# Tuning an antibody against a Thioclava DUF6634 protein

The target is a DUF6634 family protein from Thioclava: MAETRGVFEIVSFEDWIISLSTSTPSIEDLADAPLLQRWCPIKESGVPFVFGQVSGHPHLREGARIRTSPLMNMQPAKGWTRSCNRFYKLGERDDGFLAELRKDGRLAPSAHRLDPFY

The starting antibody Fv, numbered sequentially along each chain, is: VH: EVQLVESGGGLVQPGGSLRLSCAASGFTDLLVKENWVRQAPGKGLEWVSYITVLDGSTYYADSVKGRFTISRDNAKNSLYLQMNSLRAEDTAVYYCARTPIYDFFLDYVSDDNYWGQGTLVTVSS VL: DIVMTQSPLSLPVTPGEPASISCRSSQSVVDIFGQTHLDWYLQKPGQSPQLLIYLGSNRHSGVPDRFSGSGSGTDFTLKISRVEAEDVGVYYCMQSLSGKTFGQGTRLEIK

Predicted structure:
């Protein structure tokens, strides 16, 4: 198993990724979703992520500064994103977060801000 | 603030047993591993064992496999190391440590790294 | 098991000068998704180990920017751009791809 949150099924890994990238959240999905505040989308070595402060995460403390798992769908105009594991609600974006991550060494030199999808 | 405090070290004869404890206080993220790491006097660090908090899976260094058992009491937020069939080469300071899980498909908190101050185990006749 | 080999094992440094520590693994510590499972620790005299660098190049919270980690595959380097008196101690690389394995340690001392 590559991860504790992954679902191993008979379908191919590619079909699983496509399913996640085309999913849209129900009202219940968003109600249950954790919220990312001070978020910043990042692309590192071709893989998109979000860094942010999370609340309502089932396994992490309130206010933890996290990197999500890789993003499959990003809808900032609709206020949500989908990672490999879950939907997230998106709160206040903070473009200055990238500079903080770079200063703290938490970001590869090639990493850069990912433009939002409107 | 997270604090880890080891206890249970002491002097024991070869072939004997000892149980170490690590009490944790402060916040607890579930996407972590809890570890035992040892350091023989004047020597380097040697990883001993870890348990993955969320699913309870365990892993052991070959040098202790079959003799040591790592476990956790979730209610007490405590980590244990049961050490059986102790040998002179098990003499060391034993640290507990909490570290993140670096799985590509998991969320993680990158600065979850905490160590206790260590407890001394001496195995001699 | 993955063996971690550090060099040098002893590193006397003049204050204010740079320092460089090498770490080599017996096999790649990069997972199939490109993550580098290589950490650097410092153990100051009389203290518990403390994390400096995780996942190859990321500084742990509170670590000064004079510390940097680099490398890929099997070859890794920790650099200190200007050594200070508080940097004295033993530096360890550690892989966490398959179990966890420390290098032998590099003792950094002010000469």
């Amino acid at each position: 198993m590559a991860e504790t949150r992954g679902v191993f099924e008979i379908v191919s890994f590619e079909d699983w990724i496509i399913s996640l990238s085309t999913s849209t959240p129900s009202i219940e999905d968003l109600a249950d979703a954790p919220l990312l505040q001070r978020w910043c989308p990042i692309k590192e070595s071709g893989v998109p992520f979000v860094f942010g402060q999370v609340s309502g995460h089932p396994h992490l403390r309130e206010g933890a500064r996290i990197r999500t798992s890789p993003l499959m769908n990003m809808q900032p105009a609709k206020g949500w994103t989908r990672s490999c594991n879950r939907f997230y609600k998106l709160g206040e974006r903070d473009d200055g977060f990238l500079a903080e991550l770079r200063k703290d060494g938490r970001l590869a030199p090639s990493a850069h801000r990912l433009d939002p999808f409107y | 603030e997270v604090q880890l405090v080891e206890s249970g070290g002491g002097l024991v004869q070869p072939g004997g047993s000892l149980r170490l404890s690590c009490a944790a206080s402060g916040f607890t993220d579930l996407l972590v591993k809890e570890n035992w790491v040892r350091q023989a006097p004047g020597k380097g660090l040697e990883w001993v064992s870890y348990i993955t908090v969320l699913d309870g899976s365990t892993y052991y260094a070959d040098s202790v496999k079959g003799r040591f058992t790592i476990s956790r009491d979730n209610a007490k937020n405590s980590l244990y190391l049961q050490m059986n069939s102790l040998r002179a080469e098990d003499t060391a300071v034993y640290y507990c440590a909490r570290t993140p899980i670096y799985d590509f498909f998991l969320d993680y908190v990158s600065d979850d790294n905490y160590w206790g101050q260590g407890t001394l185990v001496t195995v001699s006749s | 098991d993955i063996v971690m080999t550090q060099s040098p094992l002893s590193l006397p440094v003049t204050p204010g000068e740079p320092a460089s520590i090498s770490c080599r693994s017996s096999q790649s510590v990069v997972d199939i998704f490109g993550q580098t499972h290589l950490d650097w620790y410092l153990q100051k005299p009389g203290q518990s180990p403390q994390l400096l660098i995780y996942l190859g190049s990321n500084r742990h919270s509170g670590v000064p920017d004079r510390f940097s980690g680099s490398g890929s595959g099997t070859d890794f380097t920790l650099k200190i751009s200007r050594v200070e008196a508080e940097d004295v101690g033993v530096y360890y690389c550690m892989q966490s791809l398959s179990g966890k394995t420390f290098g032998q340690g590099t003792r950094l001392e002010i000469k």

All structures and binding effects here are computed rather than measured.

## The VH loops around target L60 and R67

VH V109 rests against target L60. Is VH V109M a better binder, a worse one, or equivalent? About equivalent, by prediction. Methionine touches the same leucine, suggesting that either hydrophobic side chain serves, and VL Y54 gains a hydrogen bond to target R106. The starting design remains the parent, the best so far, on which each mutant is built.

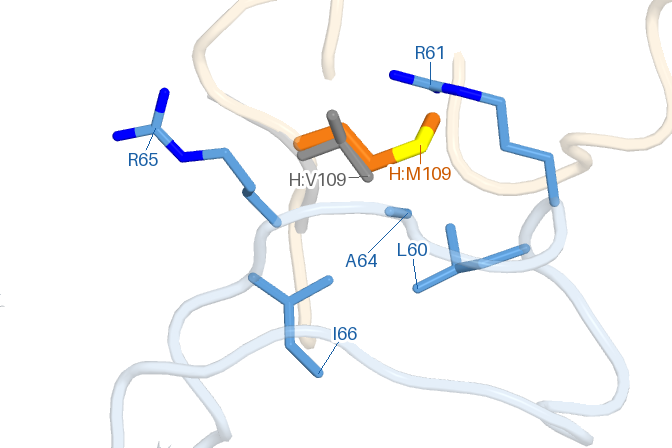
VH V109M near target L60 and I66, with the old side chain gray, the new one orange and target residues blue. Each close-up shows one of several predicted models, with close polar atoms joined by dashes; only those that persist from model to model count as bonds in the text.

VH D107 hydrogen-bonds to target H57, Y88 and the S69 backbone, touches T68 and forms a salt bridge with R86. Would D107Y be a gain or a loss? A large predicted loss. The mutant cannot be placed reliably, but a bulky, neutral ring is probably a poor substitute for a carboxylate with so many polar partners.

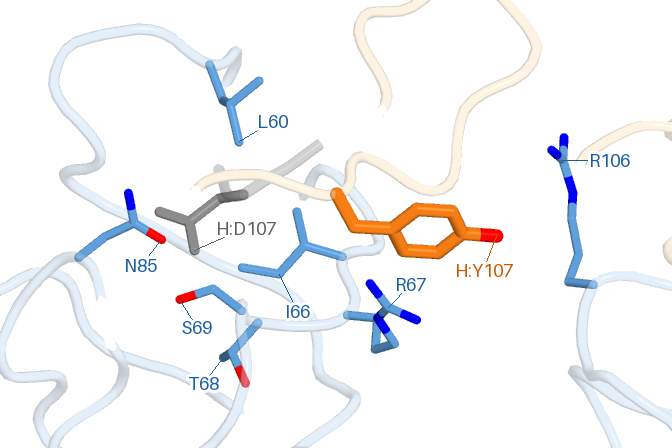
VH D107Y near target I66, T68 and S69.

VH L31 lies against target H59 and L60. Does L31V weaken binding? No, predicted binding looks unaffected. Valine reaches both residues, so leucine's extra length seems unnecessary. The parent stays.

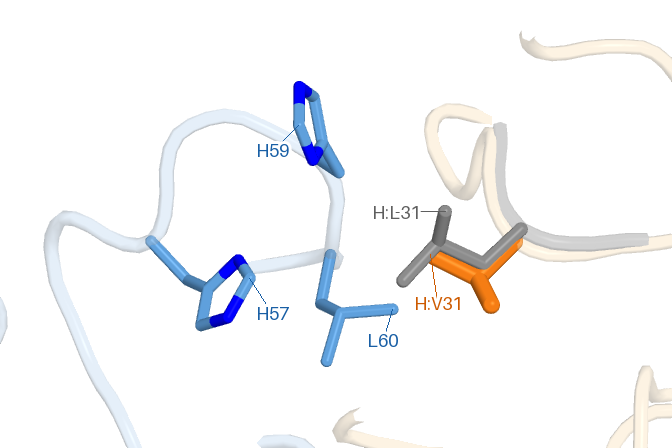
VH L31V beside target H57, H59 and L60.

VH L106 and Y108 hydrogen-bond through their backbones to target R67, which the tyrosine also leans on, while VH D112 pairs with target R61. Is L106S+Y108E+D112Y a good idea or a bad one? A bad one: predicted binding drops. No dependable pose emerges. Losing nonpolar surface or the salt bridge could be responsible, but the replacements cannot be judged separately.

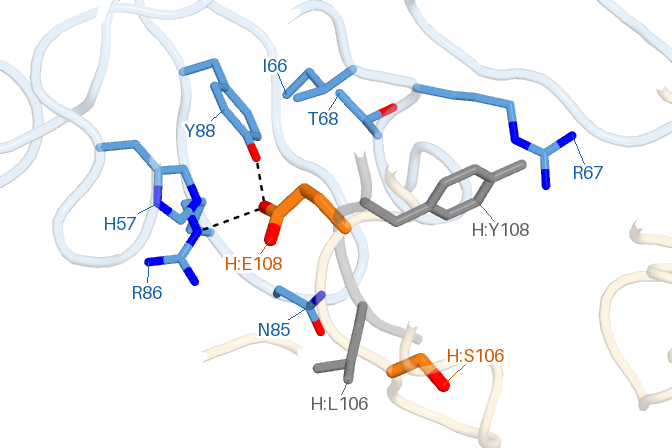
VH L106S and Y108E near target R67, T68 and N85.

VH F27 only grazes target R61. Would F27I hurt the binder's grip? No, it is expected to hold steady. Isoleucine makes no lasting target contact, suggesting that the ring contributes little here. The parent keeps phenylalanine.

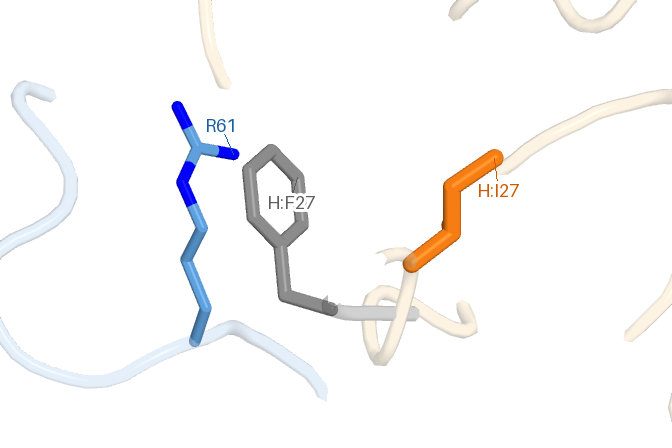
VH F27I beside target R61.

## CDR-H3 and the target's arginines

VH S110 sits just within reach of target R65 and R106. Is S110D better, worse or equivalent? Better, according to the prediction, and it becomes the parent. Aspartate forms salt bridges with both arginines and nestles against R106. Matching their positive charge probably outweighs the loss of a backbone hydrogen bond between VL R59 and target G105.

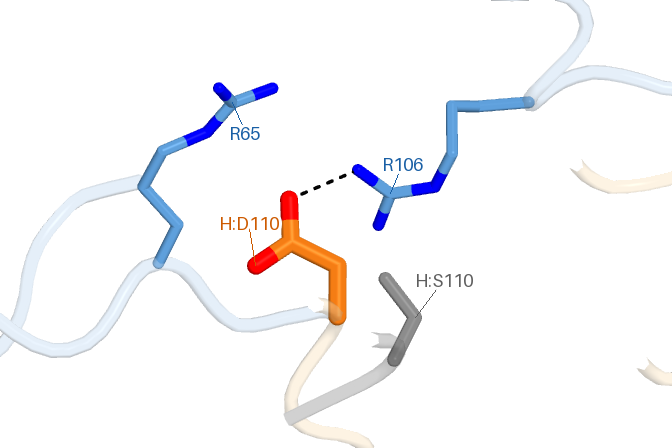
VH S110D with target R65 and R106.

VH Y108 lies along target R67, and their backbones share a hydrogen bond. Would Y108F be a gain or a loss? A predicted gain, and it is carried forward.

Phenylalanine keeps both interactions, so the hydroxyl appears dispensable. Elsewhere, VH L106 reaches target E3, VH V109 reaches target I66, and VL R59 recovers its bond to target G105 while leaving D104. VH D110 loses its salt bridge to target R65 and its packing against R106. These mixed shifts offer no clear explanation for the gain.

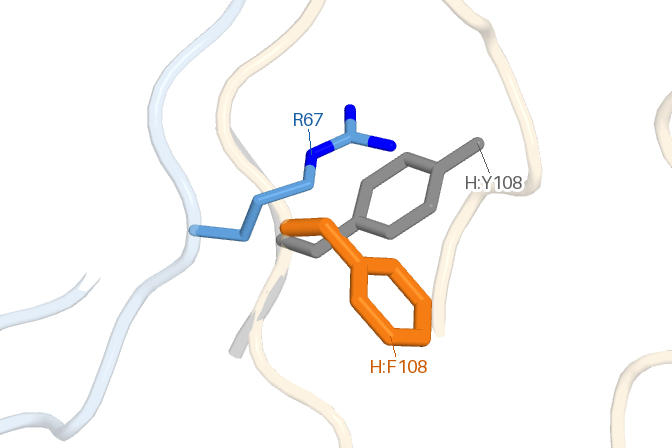
VH Y108F beside target R67.

VH L106 now touches target E3, besides its backbone bond to target R67. Does L106N weaken binding? Yes, it is predicted to, so leucine stays. Asparagine preserves the backbone bond but loses the E3 contact, and new contacts from VH D110 and VL R59 to target R106 apparently do not compensate. The site may prefer a nonpolar side chain to an amide that is costly to pull out of water.

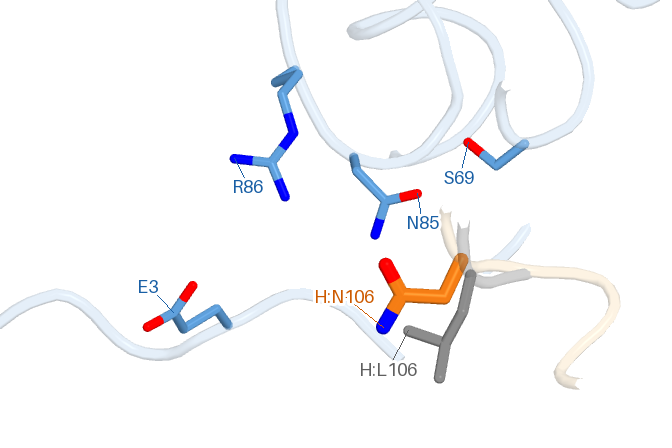
VH L106N near target E3, S69 and N85.

## CDR-H1, the VL edge and their neighbors

VH L30 touches target H59 and bonds to its backbone, VH F108 does likewise with target R67, and VH D55 has no regular partner. Is L30A+D55W+F108V a good idea? No, modeled binding falls, and the parent stands.

Alanine keeps both H59 interactions and tryptophan finds no stable contact. Valine retains the backbone bond but stops packing against R67. A flat ring suits an arginine's face, making its removal a plausible cause, though the other replacements and several shifted CDR-H3 contacts could contribute.

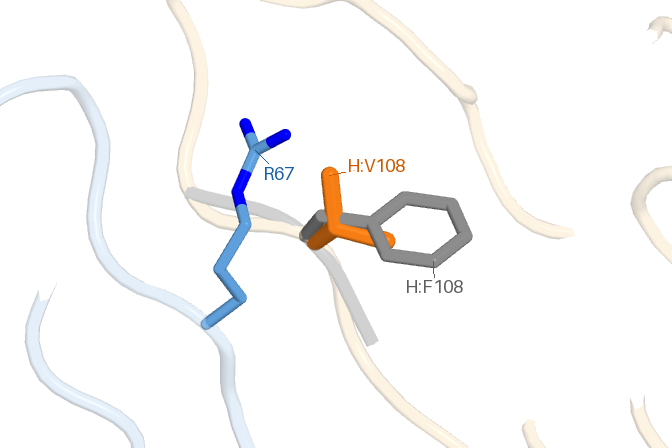
VH F108V beside target R67.

VH L31 still rests on target H59 and L60. Would L31Y hurt the grip? No, computed binding holds about steady. Tyrosine keeps those contacts, reaches target H57 and hydrogen-bonds to target H59 and R86, while CDR-H3 packing shifts. The new bonds may merely repay the cost of shedding water. The parent is unchanged.

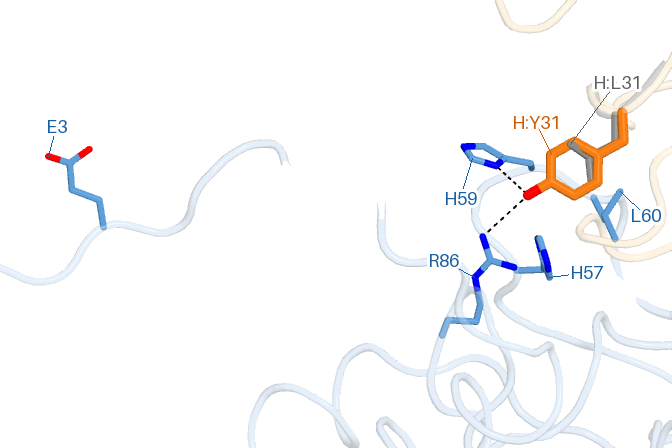
VH L31Y among target H57, H59, L60 and R86.

VH F104 covers target V47, F49 and P70, and its backbone bonds to target R67. VH D111 pairs with target R61, and VL N58 skims the target loop from G105 to A108. Is VH F104E+D111K with VL N58S better, worse or equivalent? Far worse, by prediction. There is no trustworthy pose to inspect. A charge on a hydrophobic patch and a lysine facing an arginine both look unfavorable, but neither is tested alone.

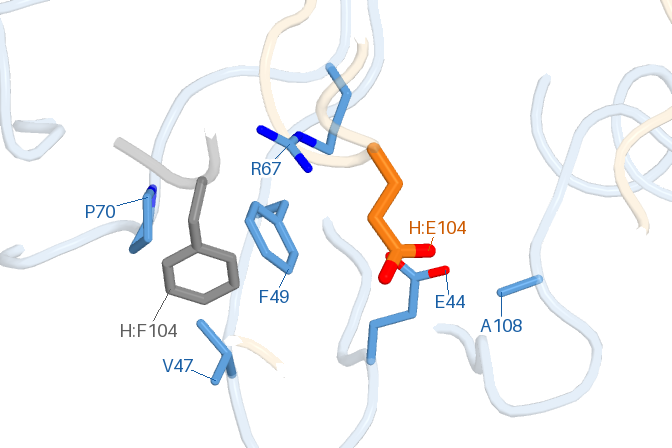
VH F104E near target V47, F49 and P70, with the mutant laid onto the parent's pose.

VH L31 contacts target H59 and L60, VL N58 brushes the loop around target R106, and VL H60 has no consistent partner. Would VH L31Y with VL N58L+H60D be a gain or a loss? A predicted gain, and all three replacements enter the parent.

Tyrosine again hydrogen-bonds to target H59 and R86, leucine settles against target R106 and L107, and aspartate lightly touches R106. Among other shifts, VH D110 adds backbone bonds to target R61 and R65, while VH D107 loses its salt bridge to target R86. Since L31Y alone changes little, the VL pair probably matters, perhaps through added packing and favorable charge, with or without help from the tyrosine.

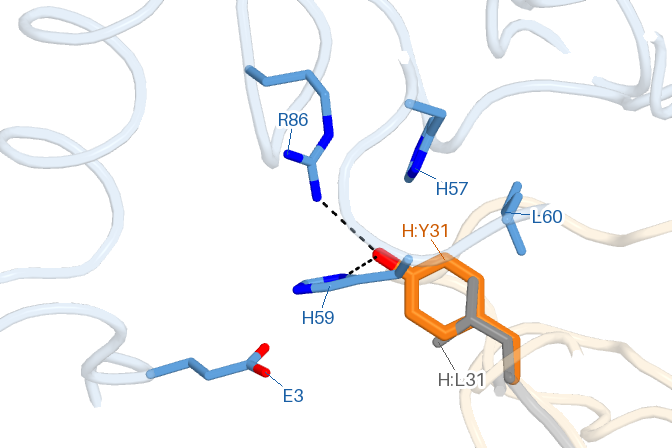
VH L31Y near target H57, H59, L60 and R86.

VH L30 and F108 still hold target H59 and R67, respectively, while VL H37 makes no persistent contact. Does VH L30K+F108Y with VL H37Y weaken binding? Yes, the prediction is weaker, and the mutant is set aside. Both VH positions keep their contacts, and VL Y37 gains none. VH D107 regains its salt bridge, but VH D112 loses its own to target R61. The decline fits the earlier preference for VH F108, although any of the three replacements could contribute.

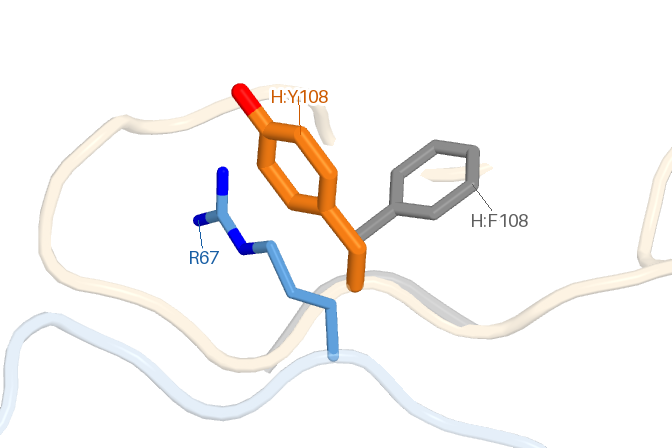
VH F108Y beside target R67.

In this parent, VH L106 bonds through its backbone to target R67 but no longer packs against target E3. Is L106N a good idea or a bad one here? A bad one: predicted affinity drops sharply. Asparagine loses the bond and only brushes target R67, T68, S69 and N85. VH F27 also slips off target R61, although VH L54 and D107 recover contacts. Asparagine suffers whether or not there is an E3 contact to lose, so leucine may instead help seat the loop.

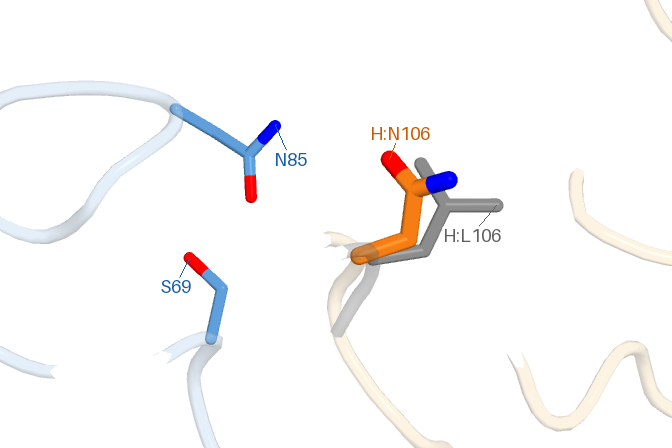
VH L106N near target S69 and N85.

## The whole interface

The best design carries VH L31Y+Y108F+S110D and VL N58L+H60D. It has a confidently modeled interface and is predicted to bind far better than the start.

Its sequence is: VH: EVQLVESGGGLVQPGGSLRLSCAASGFTDLYVKENWVRQAPGKGLEWVSYITVLDGSTYYADSVKGRFTISRDNAKNSLYLQMNSLRAEDTAVYYCARTPIYDFFLDFVDDDNYWGQGTLVTVSS VL: DIVMTQSPLSLPVTPGEPASISCRSSQSVVDIFGQTHLDWYLQKPGQSPQLLIYLGSLRDSGVPDRFSGSGSGTDFTLKISRVEAEDVGVYYCMQSLSGKTFGQGTRLEIK

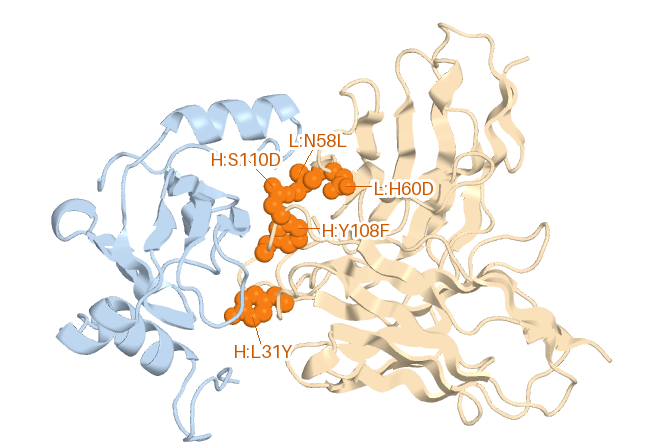
The final complex, with the target pale blue, the binder pale orange and side chains that differ from the start as orange spheres.

The predictions favor a CDR-H3 that combines acidic and hydrophobic side chains. Aspartate suits VH 107, facing target H57 and Y88, and VH 110 to 112, facing target R61, R65 and R106. Phenylalanine suits VH 104 on the hydrophobic patch and VH 108 against target R67, with leucine at VH 106 between them. Around this core, CDR-H1 holds target H59 to R61, and VH Y31, VL L58 and VL D60 are favored as a set.

Modest hydrophobic swaps at VH 27, 31 and 109 look tolerated. The predictions argue most directly against tyrosine at VH 107 and asparagine at VH 106. Less certainly, because the evidence comes from combined replacements, they discourage stripping the rings from VH 104 and 108 or the negative charges from VH 111 and 112.